Target, peptidase inhibitor family I36 from Streptomycetaceae: MGEWMSARKKALVGLASAALVVGFTGTASAGSYNGKCESAGGGEVCIYRLANYGGGLYDTLYSKTTYSGSTYYGTSTAIDNTMSSVKNMDPDTLVYFYQYSGYTGALTGIPPGEQINQVPNDNTASSHCFGSNSACPN

Starting binder: QKKYYPYLYYKFNGFEYDISNIENYSLFGLRILAKKLGLSKRFDPDKIKDKEELFNKIVEEYEKLEKEKQ

Structure prediction before any mutation:
Amino acid sequence: MGEWMSARKKALVGLASAALVVGFTGTASAGSYNGKCESAGGGEVCIYRLANYGGGLYDTLYSKTTYSGSTYYGTSTAIDNTMSSVKNMDPDTLVYFYQYSGYTGALTGIPPGEQINQVPNDNTASSHCFGSNSACPN
Amino acid sequence: QKKYYPYLYYKFNGFEYDISNIENYSLFGLRILAKKLGLSKRFDPDKIKDKEELFNKIVEEYEKLEKEKQ
């Protein structure tokens, strides 16, 4: 059940994001952007400002085509070009990070269930997608 | 004692995969990593049941592959 929800939800976000851009805030989903790095709902990617999972958290179940305008939960600190560590709580799907919005400028692939205490290209990422999302060029 | 390889960043299809710290990986994650690095033609990652053995095999086979490229 969770594996099916993870794959469909992440692919749906890729397609539904295009539909939801028309004035929608997206569906409320358990765990996304609540300041908790969670494995429920198919597993979040958890993006941290500092190395060793510190300095602020952006948690989401979904691919994100641009980091511009987004902040770490509960802060005014931008996530764009500031990520230094990451946890991929999805047990089935890699998460791919990119230097530019729109999933361009390949940086780092994070295997399912893995965490990296210092990404090789810290302070660089501007988008990410789950590999199950058909929009993800991986 | 040989589980850590500072600055071990393997590349495949434009992506870097940081394998500097085996403790950042599960056995399942290492099997996925081996497949994403294109090592499935060289050995079967799913046949190795020990995490350290799989990690060492990944390093060994990736380094051989890099040497073959000159």

All structures, and all gains, losses and ties in binding, were computed rather than measured.

## Trial 1

Modelling suggested that alanine in place of binder Tyr25, with arginine in place of Lys36, loosened binding relative to the parent, here the starting design. The changes removed a loop aromatic ring and kept a positive charge in the first helix. Neither design docked reliably, so contacts could not explain the loss.

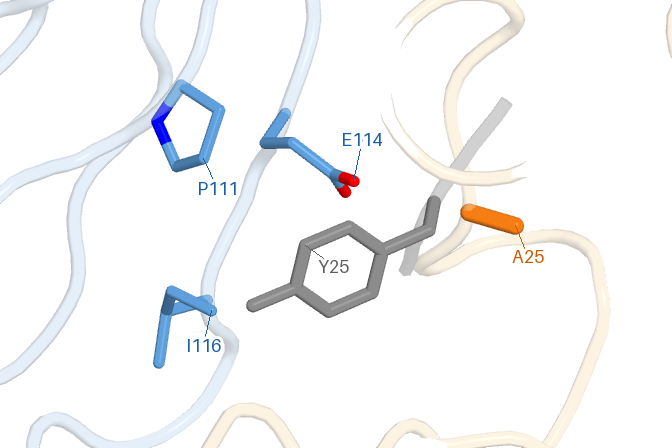
Alanine in place of binder Tyr25, with the old side chain gray, the new one orange, and target Pro111, Glu114 and Ile116 blue. Each close-up shows one of several predicted models, with close polar atoms joined by dashes; the text counts only contacts that most of the models share.

## Trial 2

The variant with lysine in place of binder Gly14 and histidine in place of Ser26 was predicted to bind less tightly than the parent. Both changes enlarged small loop residues, but the binder's placement remained too uncertain to show why this hurt.

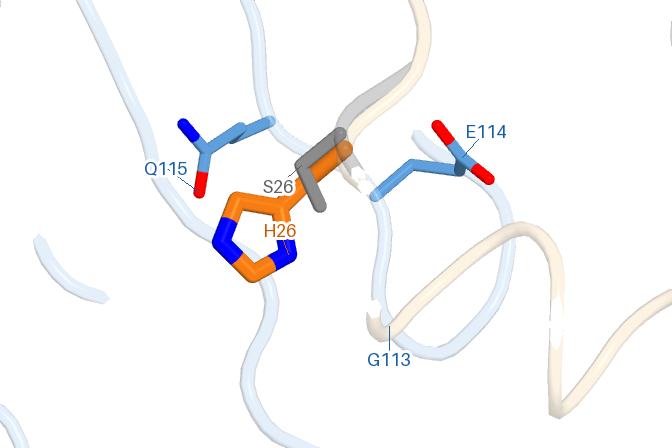
Histidine in place of binder Ser26, with target Gly113, Glu114 and Gln115 and the parent overlaid on the new pose.

## Trial 3

With tryptophan in place of binder Phe15 and methionine in place of Phe28, computed binding got worse. The second strand gained a larger ring and the first helix lost one. No dependable contacts were available to separate their effects.

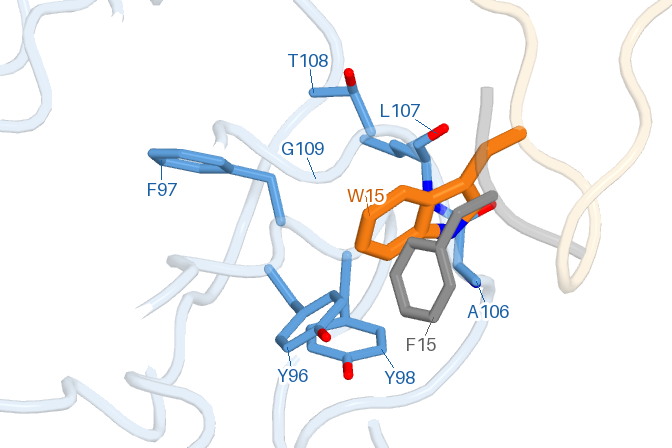
Tryptophan in place of binder Phe15, with target Tyr96 to Tyr98 and Ala106 to Gly109.

## Trial 4

Binding was expected to be poorer with asparagine in place of binder Glu16 and histidine in place of Gly29. These removed a charge from the second strand and added bulk to the first helix, again without a trustworthy complex to interpret.

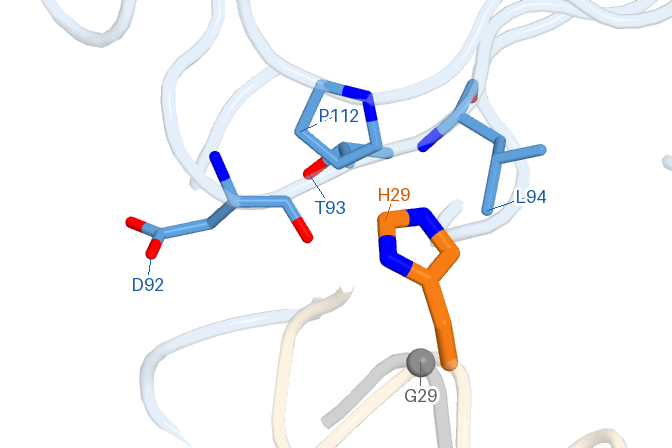
Histidine in place of binder Gly29, with target Asp92, Leu94 and Pro112 and the parent overlaid on the new pose.

## Trial 5

The models suggested that leucine in place of binder Asn24, with tyrosine in place of Ser26, weakened binding. Making this loop bulkier and more hydrophobic did not settle the binder on the target.

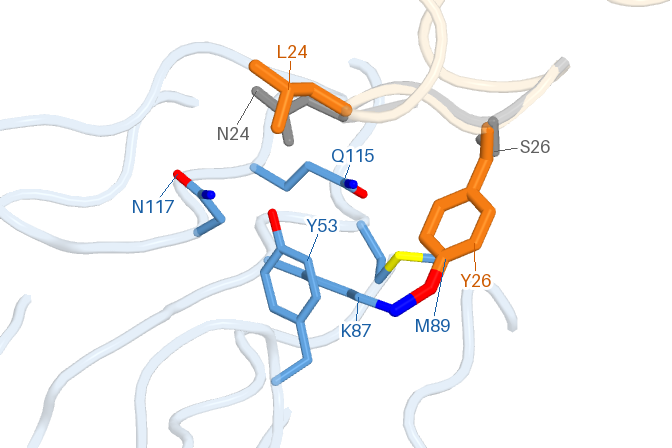
Leucine and tyrosine in place of binder Asn24 and Ser26, with target Tyr53, Lys87, Met89, Gln115 and Asn117 and the parent overlaid.

## Trial 6

The variant with leucine in place of binder Glu16 and serine in place of Asp50 was predicted to bind about as tightly as the parent. Removing these strand and loop charges left the binding mode unresolved. The starting design remained the parent.

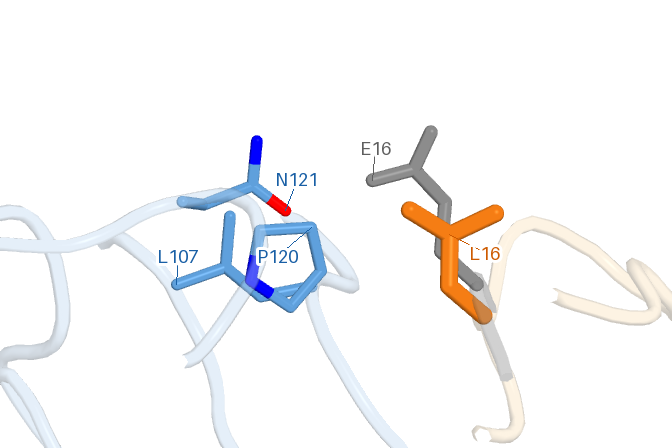
Leucine in place of binder Glu16, with target Leu107, Pro120 and Asn121.

## Trial 7

With proline in place of binder Asp18 and serine in place of Asp50, predicted binding got better, and a well-defined complex emerged. Pro18, in the second strand, lay against target Thr108, Ile110, Pro111 and Ile116, a largely nonpolar patch that plausibly suited its ring better than a carboxylate.

Binder Ser50 made no consistent target contact and had brought no gain alongside Leu16. Proline was therefore the likelier cause, although it was not tested alone. Both changes were carried forward.

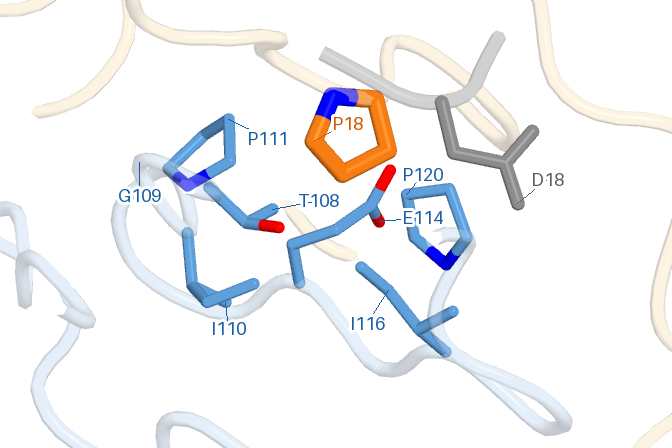
Proline in place of binder Asp18, with target residues including Thr108, Ile110, Pro111 and Ile116.

## Trial 8

Binding was expected to be far better with valine in place of binder Glu16 and alanine in place of Lys36. Like the glutamate, Val16 formed backbone hydrogen bonds with target Leu107 and Gly109, and valine's preference for strands may have supported this pairing.

In the first helix, Lys36 had rested on target Leu94 and hydrogen-bonded to the backbone of target Asn138, whereas Ala36 only grazed target Leu94 and Tyr96. Binder Tyr25 also lost its packing against target Pro111. The contacts thus neither explained the gain nor assigned it to one change. Both were kept.

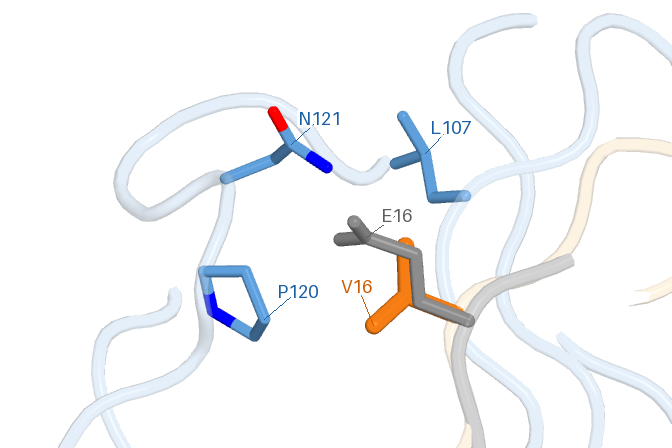
Valine in place of binder Glu16, with target Leu107, Pro120 and Asn121.

## Trial 9

Modelling suggested that asparagine in place of binder Phe28, with methionine in place of Ala36, greatly loosened binding. In the parent's first helix, Phe28 lay against target Asp92, and Ala36 brushed target Leu94 and Tyr96. The variant could not be placed reliably and was discarded.

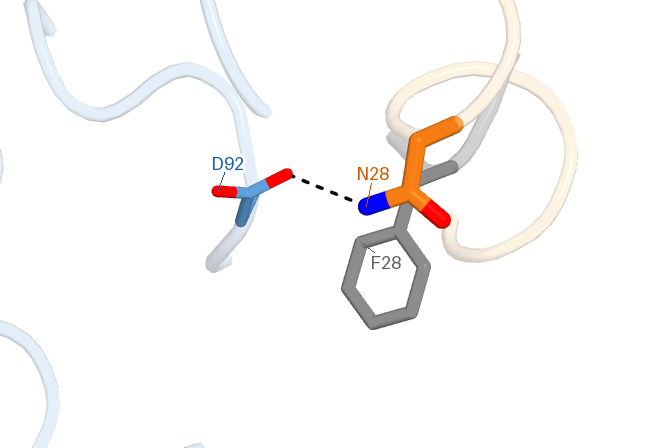
Asparagine in place of binder Phe28, with target Asp92.

## Trial 10

Taken alone, asparagine in place of binder Phe28 was predicted to tighten binding. Asn28 hydrogen-bonded to target Asp92, probably a better match for a carboxylate than the phenyl ring had been. Binder Tyr25 regained its packing against target Pro111, and binder Ala36 settled against target Leu94. Binder Tyr7 gained a hydrogen bond to target Asn117 and lost one to the Gln115 backbone, while binder Pro18 lost its packing against target Pro111.

Asn28 was carried forward. Its benefit here implicated Met36 in the preceding loss, perhaps through excess bulk.

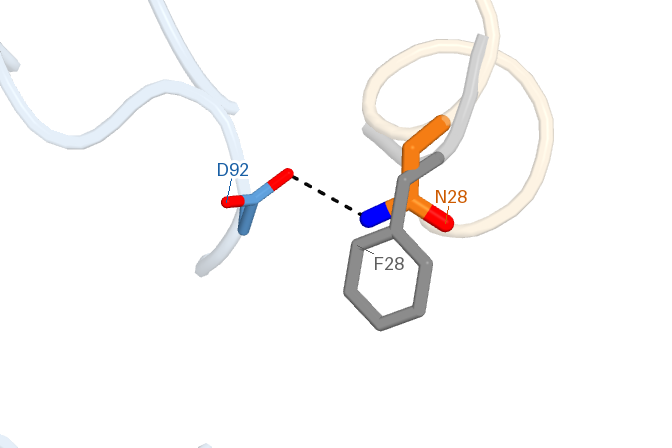
Asparagine in place of binder Phe28, beside target Asp92.

## Trial 11

With threonine in place of binder Val16 and serine in place of Gly29, computed binding got far worse. Thr16 retained valine's strand pairing and its packing against target Pro120. In the helix, Ser29 pressed against target Pro112, which glycine had only skimmed. Binder Pro18 gained contact with target Pro120, but binder Asn24 lost its hydrogen bond to target Glu114. Placing hydroxyls against nonpolar rings may have been costly, though neither change was isolated.

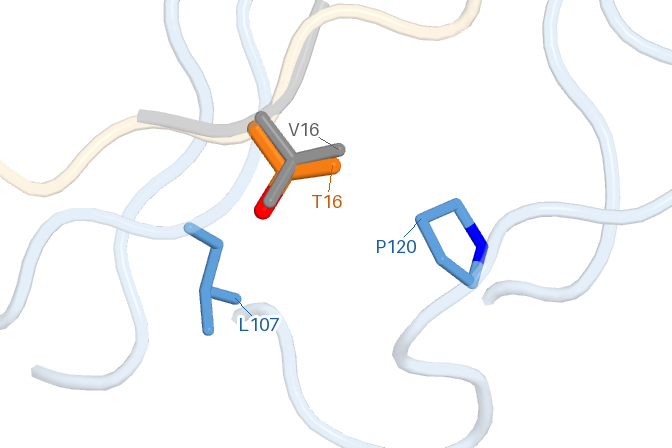
Threonine in place of binder Val16, with target Leu107 and Pro120.

## Trial 12

Binding was expected to be far poorer with proline in place of binder Phe15 and valine in place of Asn24, and no dependable complex remained. Phe15 had nestled among target Tyr96, Tyr98, Ala106, Leu107, Thr108 and Asn138. Proline probably could not cover that surface and may have distorted the strand. Valine, meanwhile, lacked the amide with which binder Asn24 had bonded to target Glu114.

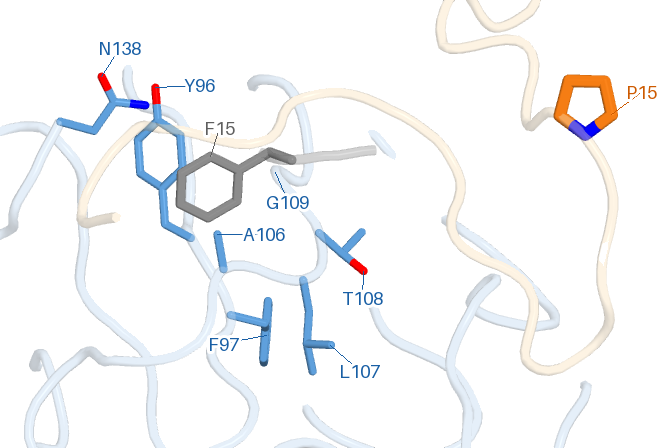
Proline in place of binder Phe15, overlaid on the parent's pose, with target residues including Tyr96, Leu107 and Asn138.

## Trial 13

The models suggested that leucine in place of binder Phe15, with tyrosine in place of Ala36, sharply weakened binding. The binder's placement became uncertain. Leucine may have underfilled the site around target Tyr96 and Tyr98, or tyrosine may have crowded target Leu94, as suspected for methionine.

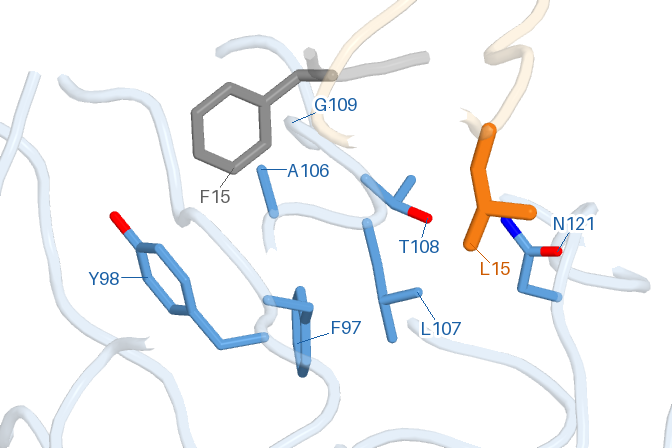
Leucine in place of binder Phe15, overlaid on the parent's pose, with target residues including Tyr98, Ala106 and Leu107.

## Trial 14

The variant with histidine in place of binder Asn13 and isoleucine in place of Val16 was predicted to bind about as tightly as the parent. Loop position 13 stayed peripheral, grazing target Ala106 instead of Asn138. Ile16 preserved the strand pairing and the contact with target Pro120, consistent with a tolerance for branched, nonpolar side chains. Neither change was adopted.

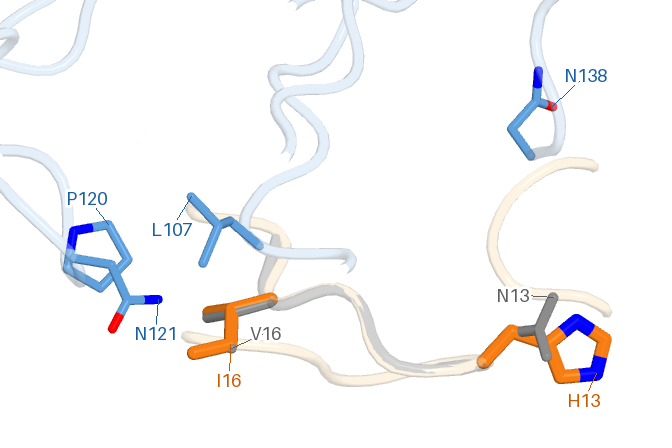
Histidine and isoleucine in place of binder Asn13 and Val16, with target Leu107, Pro120, Asn121 and Asn138.

## Trial 15

With glutamine in place of binder Val16 and arginine in place of Asn28, predicted binding got worse. Gln16 kept valine's contacts and added a hydrogen bond to target Asn121. Arg28 met target Asp92 with packing and a salt bridge, replacing the earlier hydrogen bond.

Elsewhere, binder Tyr7 lost its bond to the target Asn117 backbone, and binder Pro18 exchanged target Thr108 for Pro111. The new polar contacts may not have repaid the cost of ordering and desolvating longer side chains.

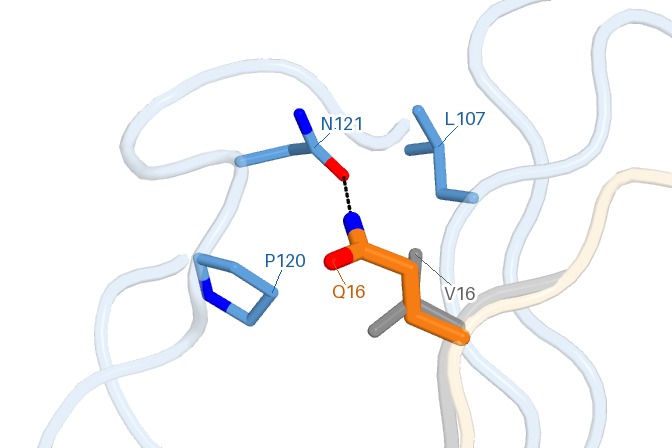
Glutamine in place of binder Val16, with target Leu107, Pro120 and Asn121.

## Trial 16

Binding was expected to be much poorer with lysine in place of binder Pro18 and arginine in place of Tyr25. The binder docked differently. Proline's packing against target Thr108, Ile110 and Ile116 gave way to a glancing lysine contact with target Glu114. Arg25 formed a salt bridge with that glutamate and bonded to the target Pro112 backbone, but lacked tyrosine's packing. These polar contacts apparently did not compensate for the lost nonpolar fit.

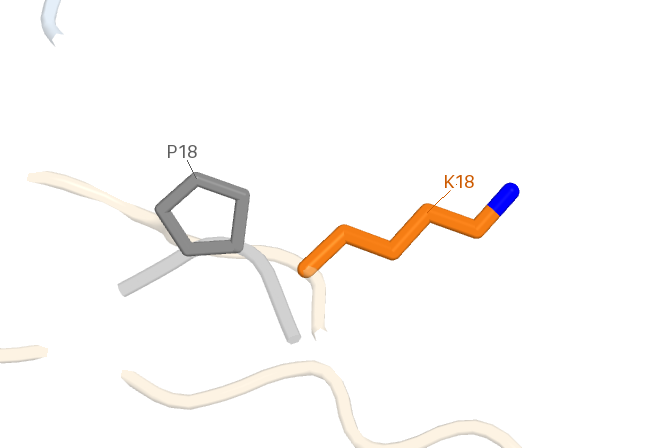
Lysine in place of binder Pro18, with the parent overlaid on the new pose and no target residue near enough to draw.

## Trial 17

The modelled complex suggested that glutamine in place of binder Tyr25 greatly loosened binding. Glutamine still hydrogen-bonded to target Glu114 but lost the ring's packing against target Pro111 and Glu114. Binder Val16, Asn24 and Leu33 also lost contacts with target Pro120, Glu114 and Pro111, respectively, although binder Ile32 gained one with target Asp92. The ring therefore seemed to brace the wider interface.

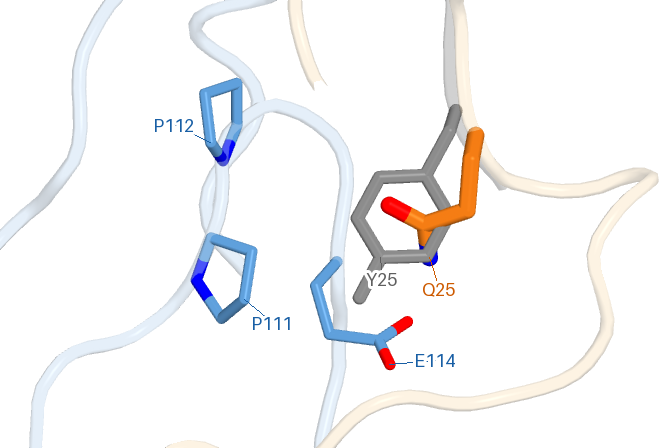
Glutamine in place of binder Tyr25, with target Pro111, Pro112 and Glu114.

## Trial 18

The variant with glutamine in place of binder Ser20 and isoleucine in place of Ala36 was predicted to bind far less tightly than the parent. Loop residue Ser20 had held target Glu114 through backbone and side-chain hydrogen bonds, whereas Gln20 bonded to the target Gln115 backbone. Ile36 still lay against target Leu94, but binder Phe15 and Asn24 lost contacts with target Leu107 and Glu114, respectively. Either the disrupted bonding or the added helix bulk could have been responsible.

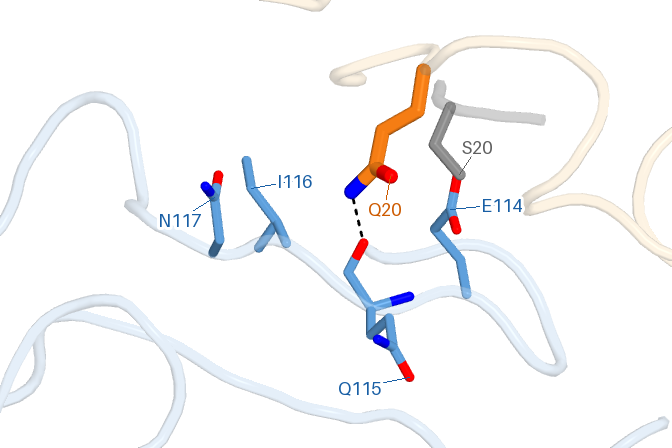
Glutamine in place of binder Ser20, with target Glu114 to Asn117.

## Final design

The best design came from trial 10 and carried Val16, Pro18, Asn28, Ala36 and Ser50. Its interface was confidently modelled, and its predicted binding was far better than that of the starting design.

Final binder: QKKYYPYLYYKFNGFVYPISNIENYSLNGLRILAKALGLSKRFDPDKIKSKEELFNKIVEEYEKLEKEKQ

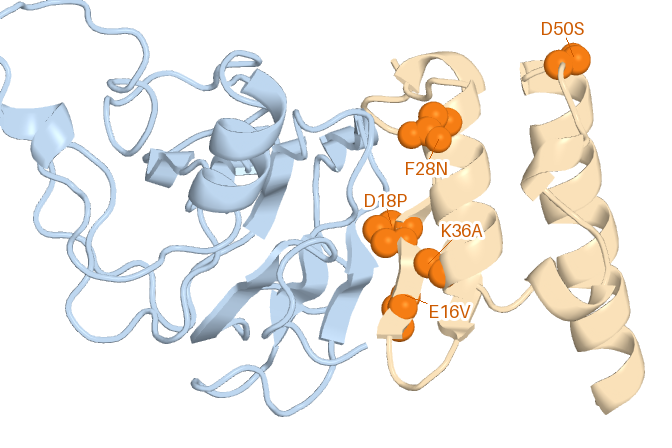
The final complex, with the target pale blue, the binder pale orange, and side chains differing from the start as orange spheres.

The predictions favored a binder strand paired with target Leu107 and Gly109 and lined with largely nonpolar side chains. This meant phenylalanine at 15 against target Tyr96 and Tyr98, valine or isoleucine at 16 against target Pro120, and proline at 18 against target Ile110 and Ile116. Binder Tyr7, Tyr9, Tyr17, Ile32 and Leu33 added packing but were never varied.

Around target Glu114, the models favored hydrogen bonds from binder Ser20, Asn24 and Tyr25, with the tyrosine ring also covering target Pro111. In the binder helix, they favored asparagine at 28 facing target Asp92 and a small alanine at 36 beside target Leu94.

The changes most clearly disfavored were losing the ring at binder position 25 and placing methionine at 36. Paired changes also argued, less directly, against other bulky residues at 36, polar residues at 16, charge at 18, and replacing Phe15 or Gly29. An added salt bridge was not in itself enough to improve predicted binding.